Our target was a cupin domain-containing protein from Actinomycetota: MNVDDVIEMLGLEPLPQEGGMWTQTWRDERSSAIYFVMRPGDFSALHRLPGPELWHHYAGAAVEMLLLAPDGTVSRPVLGDDLARGQRPMVAVPAGVWMAATTTGDWSLTGATLAPAYQDDDLDMGDPDELTEAYPEAAADIARFTRGPA

We started from this nanobody, numbered sequentially along its chain: QVQLQESGGGLVQAGGSLRLSCAASGNTLSIDTMGWYRQAPGKERELVASIGWGGKAKYADSVKGRFTISRDNAKNTVYLQMNSLKPEDTAVYYCAAARPGAARFGRGSEERYAYWGQGTQVTVSS

Modelled complex:
Amino acid sequence: MNVDDVIEMLGLEPLPQEGGMWTQTWRDERSSAIYFVMRPGDFSALHRLPGPELWHHYAGAAVEMLLLAPDGTVSRPVLGDDLARGQRPMVAVPAGVWMAATTTGDWSLTGATLAPAYQDDDLDMGDPDELTEAYPEAAADIARFTRGPA
Amino acid sequence: QVQLQESGGGLVQAGGSLRLSCAASGNTLSIDTMGWYRQAPGKERELVASIGWGGKAKYADSVKGRFTISRDNAKNTVYLQMNSLKPEDTAVYYCAAARPGAARFGRGSEERYAYWGQGTQVTVSS
């Protein structure tokens, strides 16, 4: 099954500017969930939320993640199904942790679950200068996973 | 699929008021931030105001203090109350809606808005 079949069967819609395909599959006052497909060049830019975001790997290539914790810790978990290589099919990103992600291959199908439900009002997009100052060891990855101020 | 339907435009004298409405229908799970853009003849389309699902509003400097954006999530409807209207407010006003988290994947331009209405004309006579 190729990525175009996945997009069609799940009814995913494009994000035209930066790529990526997604749809919201659940939303109520307690939680929300999406499907999200990434192809080469797509990425989830560095952001944080006031509640946890649970990432799920469903199909395709593994997803590399960058996590920047409030205590200064930098980690790079791999979301995927190869347990022997240390990949995990679910990665929980705690509240207040900066997160970014991209596919390592031709495509990845992921999901994300939030409780409480996602709101744009809660989204804090990472500023590359501020994050590089706070996490200097991750400077190259921060540049890779941020977009310009406008 | 989401459809946006604007209403409330028209002709008004300077100093007057209008209230625009924008009703969203279809898969409203696919939207969060909604906003109003306007385009005057010969000018680029510009953001007027936006409001998140949780009610957080932002305004262009040119309308701050005169316009108020609000939303009724039960009706999937956004409103723009326009007071103290000036001839320079004359434009076609467009309702727009963004998918949840669009800023994570796009730049902060109008391109983050996936859904657009057909527009409603507001004309302010002097």

The site combined target strands bearing Glu13, Trp22 and Arg27 with a loop and helix around Tyr118, Asp120 and Asp121. The nanobody's CDR1 and CDR2 met that acidic stretch, while its CDR3 reached inward, pairing Arg104 with target Glu53 and resting Phe105 against target Phe36. Every structure and binding effect here came from computer prediction, not from measurement.

We first evaluated G101P with F105I in CDR3, which was predicted to hurt binding badly. No reliable complex emerged. The binder's Gly101 backbone had hydrogen-bonded to target Tyr118 and Asp120, and its Phe105 had met target Phe36. Proline's missing amide hydrogen or the lost aromatic ring could have been responsible.

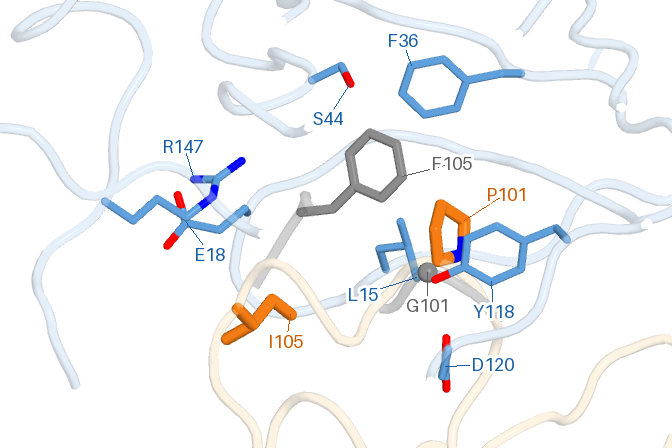
F105I and G101P laid onto the earlier pose near target Phe36 and Tyr118, with old side chains gray, new ones orange and target residues blue. Only one of the repeated predictions is pictured each time, with dashes for its possible hydrogen bonds; the discussion ignores those that don't recur across predictions.

Versus the starting design, L29I in CDR1 with P100A and A103G in CDR3 was predicted to bind far better, and became the current lead. The binder repositioned, and Ile29 added contact with target Trp26 and a backbone hydrogen bond to target Arg27. Ala100 kept proline's contacts with target Trp22 and Tyr118, while Gly103 gave up target Met125. Smaller CDR3 residues may have eased the fit, although no single mutation could be credited.

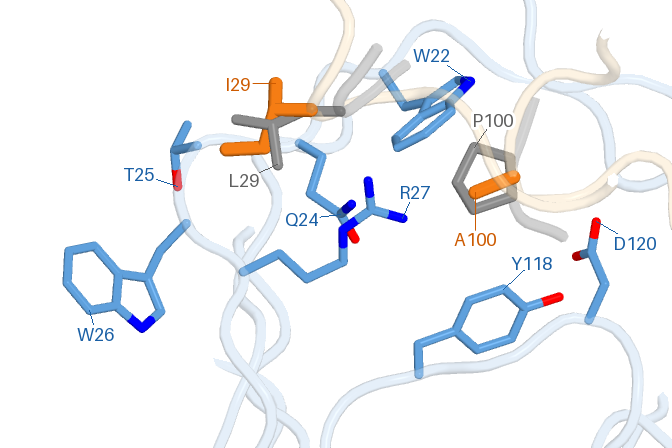
L29I and P100A, with target Trp22, Trp26, Arg27 and Tyr118.

As far as predicted binding went, A100L, G103D and R107N together were strongly detrimental. Leu100 additionally reached target Gln24, but neither Asp103 nor Asn107 found a lasting partner. Salt bridges from binder Arg107 to target Asp121 and from binder Arg104 to target Glu18 disappeared. Adding negative charge probably suited this acidic surface poorly.

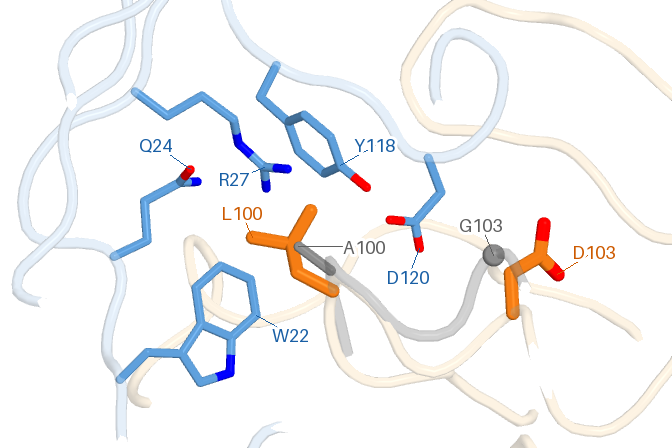
A100L and G103D, with target Trp22, Gln24, Tyr118 and Asp120.

Next came I29L, W53F and A100L, which sharply weakened modelled binding. Leu29 lost the backbone bond to target Arg27, and Phe53, in CDR2, traded target Gln119 for Asp28. Leu100 again reached target Gln24, and the binder's Arg104 again lost target Glu18, suggesting that bulk at position 100 displaced the loop.

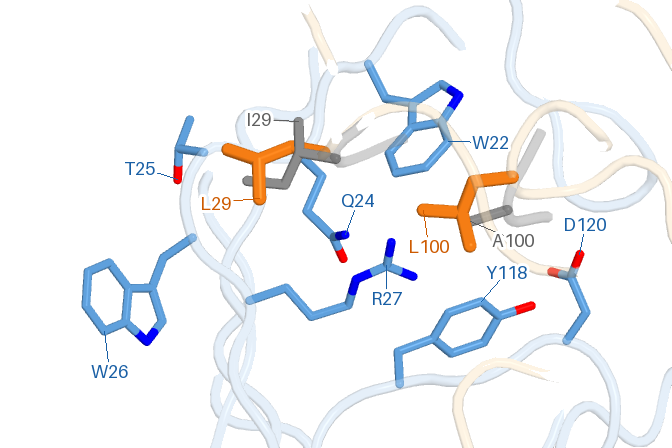
I29L and A100L, with target Trp22, Gln24, Trp26 and Arg27.

Against the current lead, W53Q with A100H was expected to bind much worse. The complex could not be placed with confidence. Glutamine removed the broad ring that had lain against target Arg27 and Gln119, and histidine may have crowded the space beside target Trp22 and Tyr118.

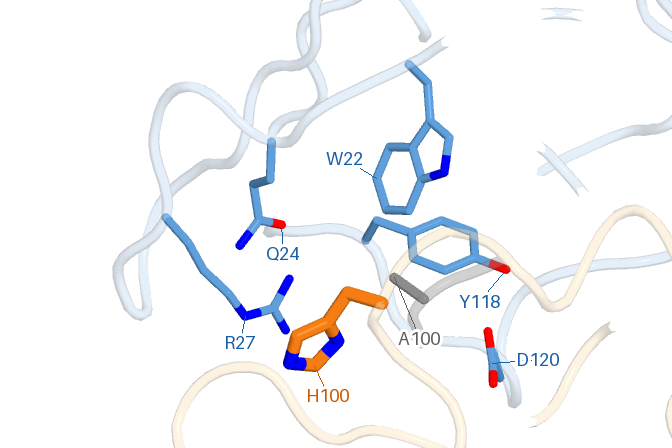
A100H, with target Trp22, Gln24 and Tyr118.

For computed binding, I31Q with A102K was highly unfavorable. There was no dependable structure to inspect. The binder's Ile31 had made a backbone bond to target Arg27, and its Ala102 had only grazed target Pro16 and Asp120, so the old contacts explained little.

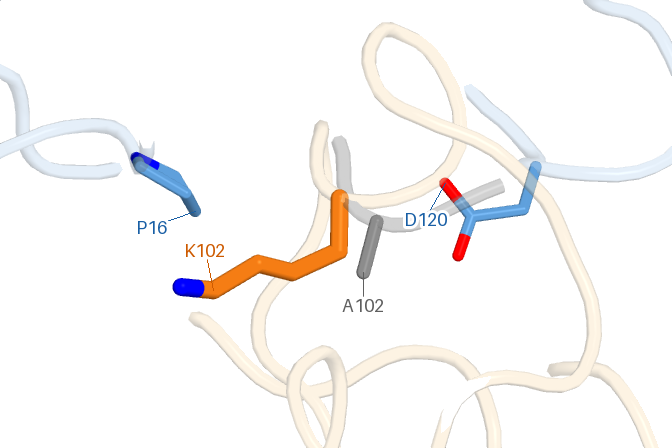
A102K, with target Pro16 and Asp120.

We then evaluated W53R with A100V, which lowered predicted binding. Arg53 lost target Gln119 and put a positive charge beside target Arg27, a likely repulsion. Val100 reached target Gln24 as leucine had, and the salt bridge from binder Arg104 to target Glu18 vanished once more.

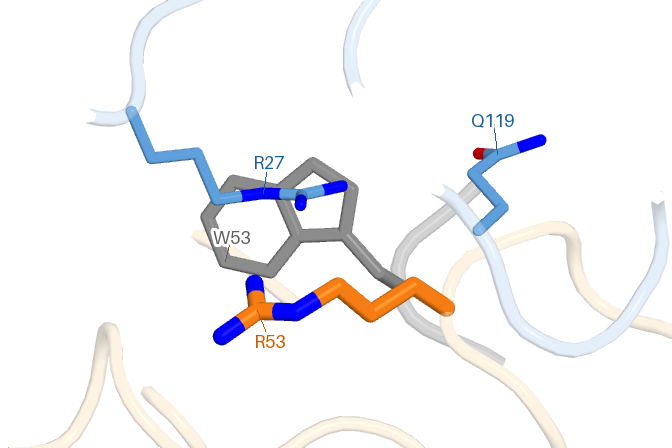
W53R, with target Arg27 and Gln119.

Compared with the current lead, D32S with R99K was predicted to bind far worse. Its placement was uncertain. In CDR1, Asp32 had hydrogen-bonded to the backbone of target Asp120, despite their like charges. In CDR3, Arg99 had engaged target Glu13 and the Pro14 backbone. The shorter replacements may have missed those partners.

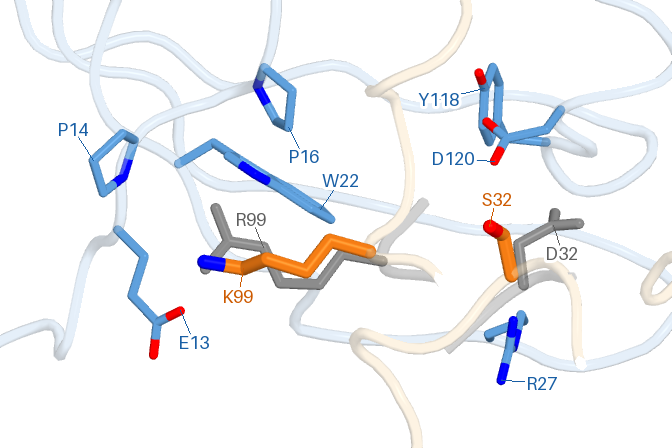
D32S and R99K laid onto the earlier pose, with target Glu13, Pro14 and Asp120.

In terms of expected binding, K56I with R99D was very damaging. Again, no trustworthy arrangement appeared. Isoleucine replaced a CDR2 lysine lying against target Asp121, and aspartate put a negative charge where arginine had paired with target Glu13. Both plausibly worsened the electrostatic match.

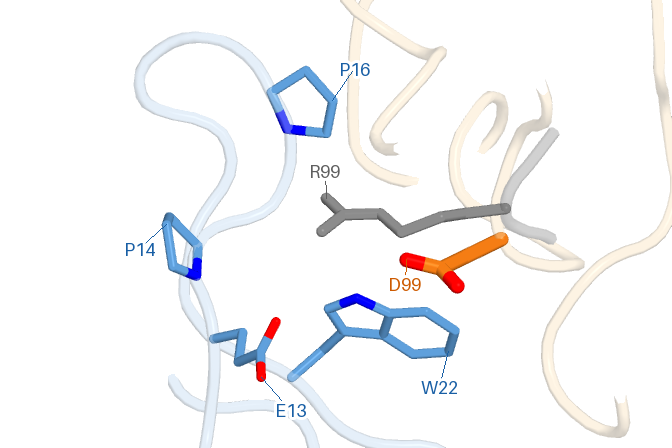
R99D, with target Glu13, Pro14 and Trp22.

The next variant, R107G with S109Y in CDR3, improved predicted binding and became the current lead. Gly107 gave up the salt bridge to target Asp121 and formed a backbone-to-backbone hydrogen bond with target Pro16. Tyr109, like the serine before it, had no consistent partner. The binder settled differently, with its Asn27 bonding to target Thr23 and its Ser30 meeting target Trp22 and Gln24. Glycine's flexibility may have allowed this rearrangement.

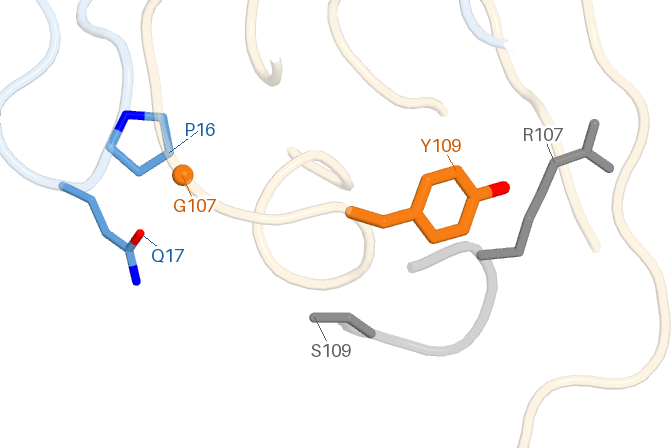
R107G and S109Y, with the old binder laid onto the new pose, beside target Pro16 and Gln17.

Versus that design, R99L with G103M was also computed to bind better, and both mutations were carried forward. Leu99 surrendered the salt bridge to target Glu13 but stayed against target Leu15 and Trp22, while the binder's Asn27 picked up Glu13. Met103 nestled against target Leu123 and Met125, which glycine had merely brushed. Nonpolar side chains seemed to suit both patches, though their contributions were not separated.

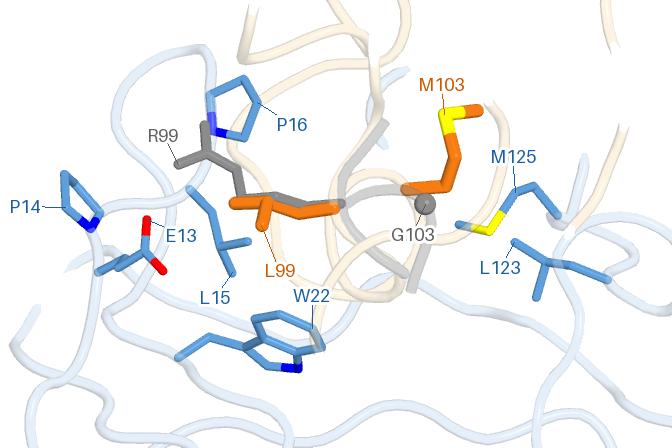
R99L and G103M, with target Glu13, Leu15, Trp22, Leu123 and Met125.

As for modelled binding, S30T with D32E in CDR1 was strongly detrimental. Thr30 lost serine's hydrogen bonds to target Thr23 and Gln24. Glu32 gained a salt bridge to target Arg27 but lost the bond to the target's Asp120 backbone, and the binder's Thr28 and Ile31 released Arg27. The new charge pair apparently could not repay the disrupted network.

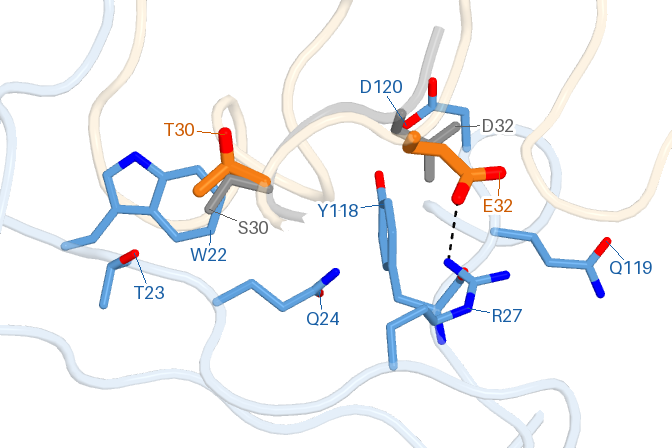
D32E and S30T, with target Thr23, Gln24, Arg27 and Asp120.

We evaluated D32Q with G108D, which greatly reduced expected binding. The model offered no convincing complex. Glutamine removed the like charge beside target Asp120 but lengthened a hydrogen-bonding side chain. Aspartate may also have constrained CDR3 where glycine had skimmed target Pro16, Gln17 and Arg147.

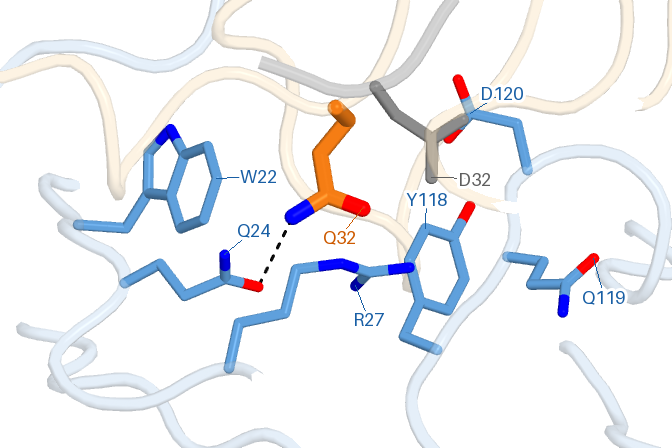
D32Q, with target Arg27, Gln119 and Asp120.

Relative to the current lead, D32Q with A102G and G107P was predicted to bind much worse. This complex was also unresolved. Beyond altering position 32, the variant removed the methyl group resting on target Pro16 and put a rigid proline where the binder's Gly107 backbone had bonded to target Pro16 and Arg147. Any of these could have mattered.

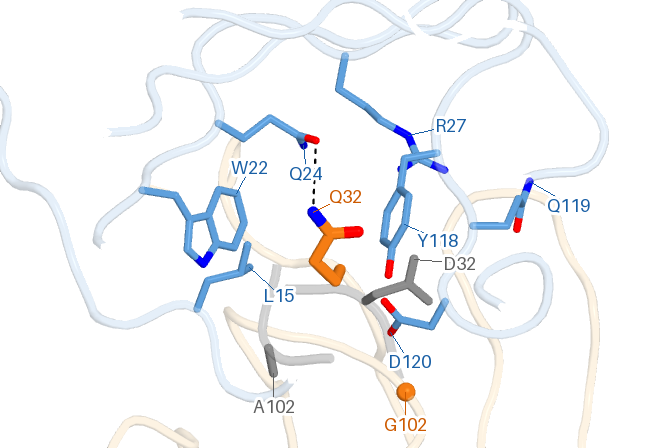
D32Q and A102G, with target Leu15, Trp22 and Asp120.

For predicted binding, I29L with G101F was a large setback. Leu29 again lacked the backbone bond to target Arg27. Phe101 reached target Trp22, Ile34 and Tyr118, far more than glycine had, but the binder's Asn27, Ser30 and Thr33 lost hydrogen bonds. Filling that space may have pushed CDR1 out of register.

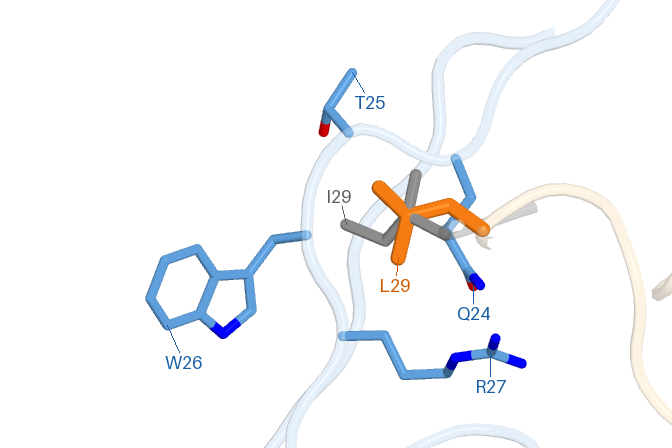
I29L, with target Gln24, Thr25, Trp26 and Arg27.

We also evaluated G108L with Y109S, which hurt computed binding severely. Leu108 leaned on target Gln17, but Ser109 lost the contacts that tyrosine had by then formed with target Met125 and Arg147. The binder's Leu99 and Ala102 also left target Leu15 and Pro16, suggesting a wider disturbance of CDR3.

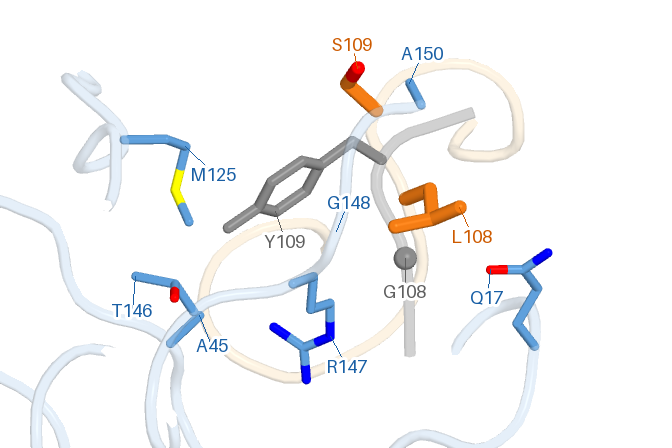
Y109S and G108L, with target Gln17, Met125 and Arg147.

Versus the current lead, D32L with R112Q was expected to bind far worse. Leu32 touched target Arg27 and Tyr118 but could not hydrogen-bond through its side chain to target Asp120. Gln112, in CDR3, lost arginine's salt bridge to that same aspartate, and the binder's Thr33 lost its backbone bond there too. Added nonpolar contact seemed a poor substitute.

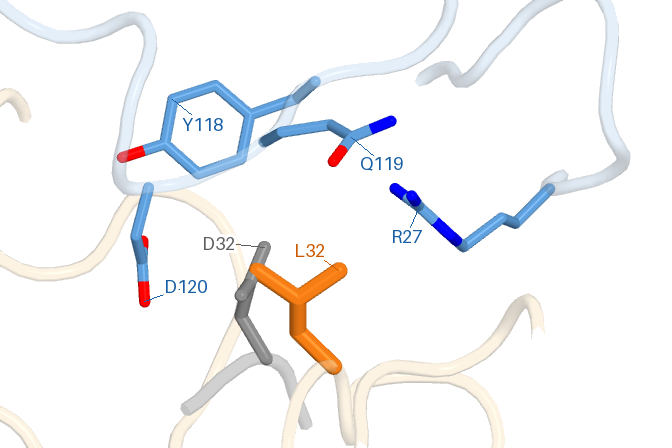
D32L, with target Arg27, Tyr118 and Asp120.

As far as modelled binding went, N27E, A102P and Y109V together were very harmful. No credible binding geometry emerged. Glutamate introduced a negative charge where the binder's Asn27 had bonded to target Glu13 and Thr23. Proline may have strained the loop beside target Pro16, and valine offered less surface to target Met125 and Arg147.

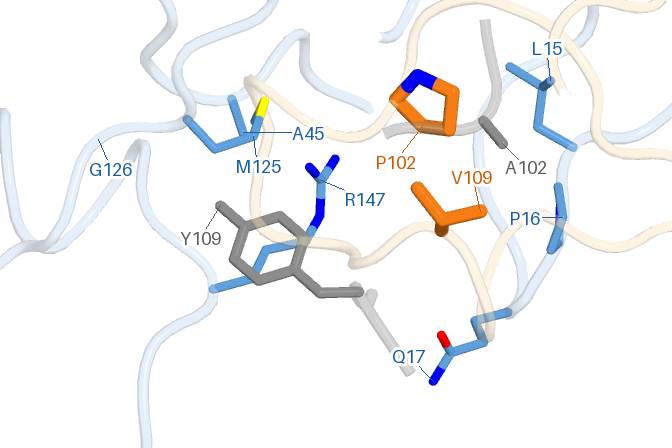
Y109V and A102P laid onto the earlier pose, with target Pro16, Met125 and Arg147.

The best design overall carried I29, L99, A100, M103, G107 and Y109, through the net mutations L29I, R99L, P100A, A103M, R107G and S109Y. It had a confidently modelled interface and was predicted to bind far better than the start: QVQLQESGGGLVQAGGSLRLSCAASGNTISIDTMGWYRQAPGKERELVASIGWGGKAKYADSVKGRFTISRDNAKNTVYLQMNSLKPEDTAVYYCAAALAGAMRFGGGYEERYAYWGQGTQVTVSS

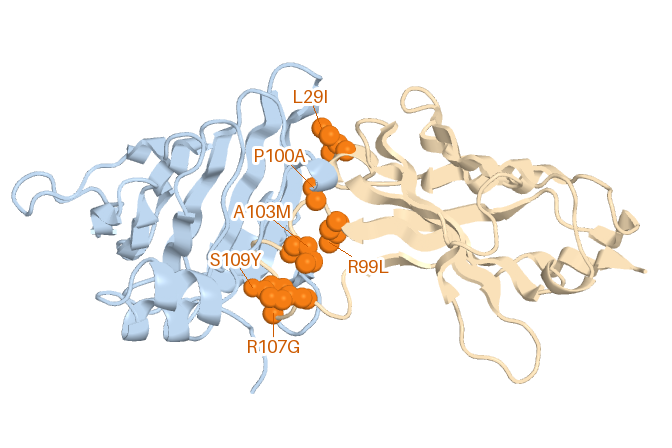
The final complex, with the target pale blue, the binder pale orange and side chains that differ from the start as orange spheres.

So what did this target want? Mutations always came in groups, which left each preference an inference. In CDR1, the predictions favored Ile29 and the small polar Asn27 and Ser30 along the target surface from Glu13 to Arg27. They favored the binder's Asp32, Thr33 and Arg112 around target Asp120, and its aromatic Trp53 against target Arg27 and Gln119.

In CDR3, they favored nonpolar Leu99 against target Leu15 and Trp22, Met103 against target Leu123 and Met125, and Tyr109 against target Met125 and Arg147. The binder's Arg104 held target Glu53, and its Phe105 sat among target Trp22, Ile34, Phe36 and Trp55. Around those anchors, the preferred residues were small: alanine at binder positions 100 and 102, and glycine at 101, 107 and 108. The predictions argued against bulk or proline at those small positions, new acidic side chains near the target's carboxylates, and replacing the binder's Asp32, even when a substitute made more contacts.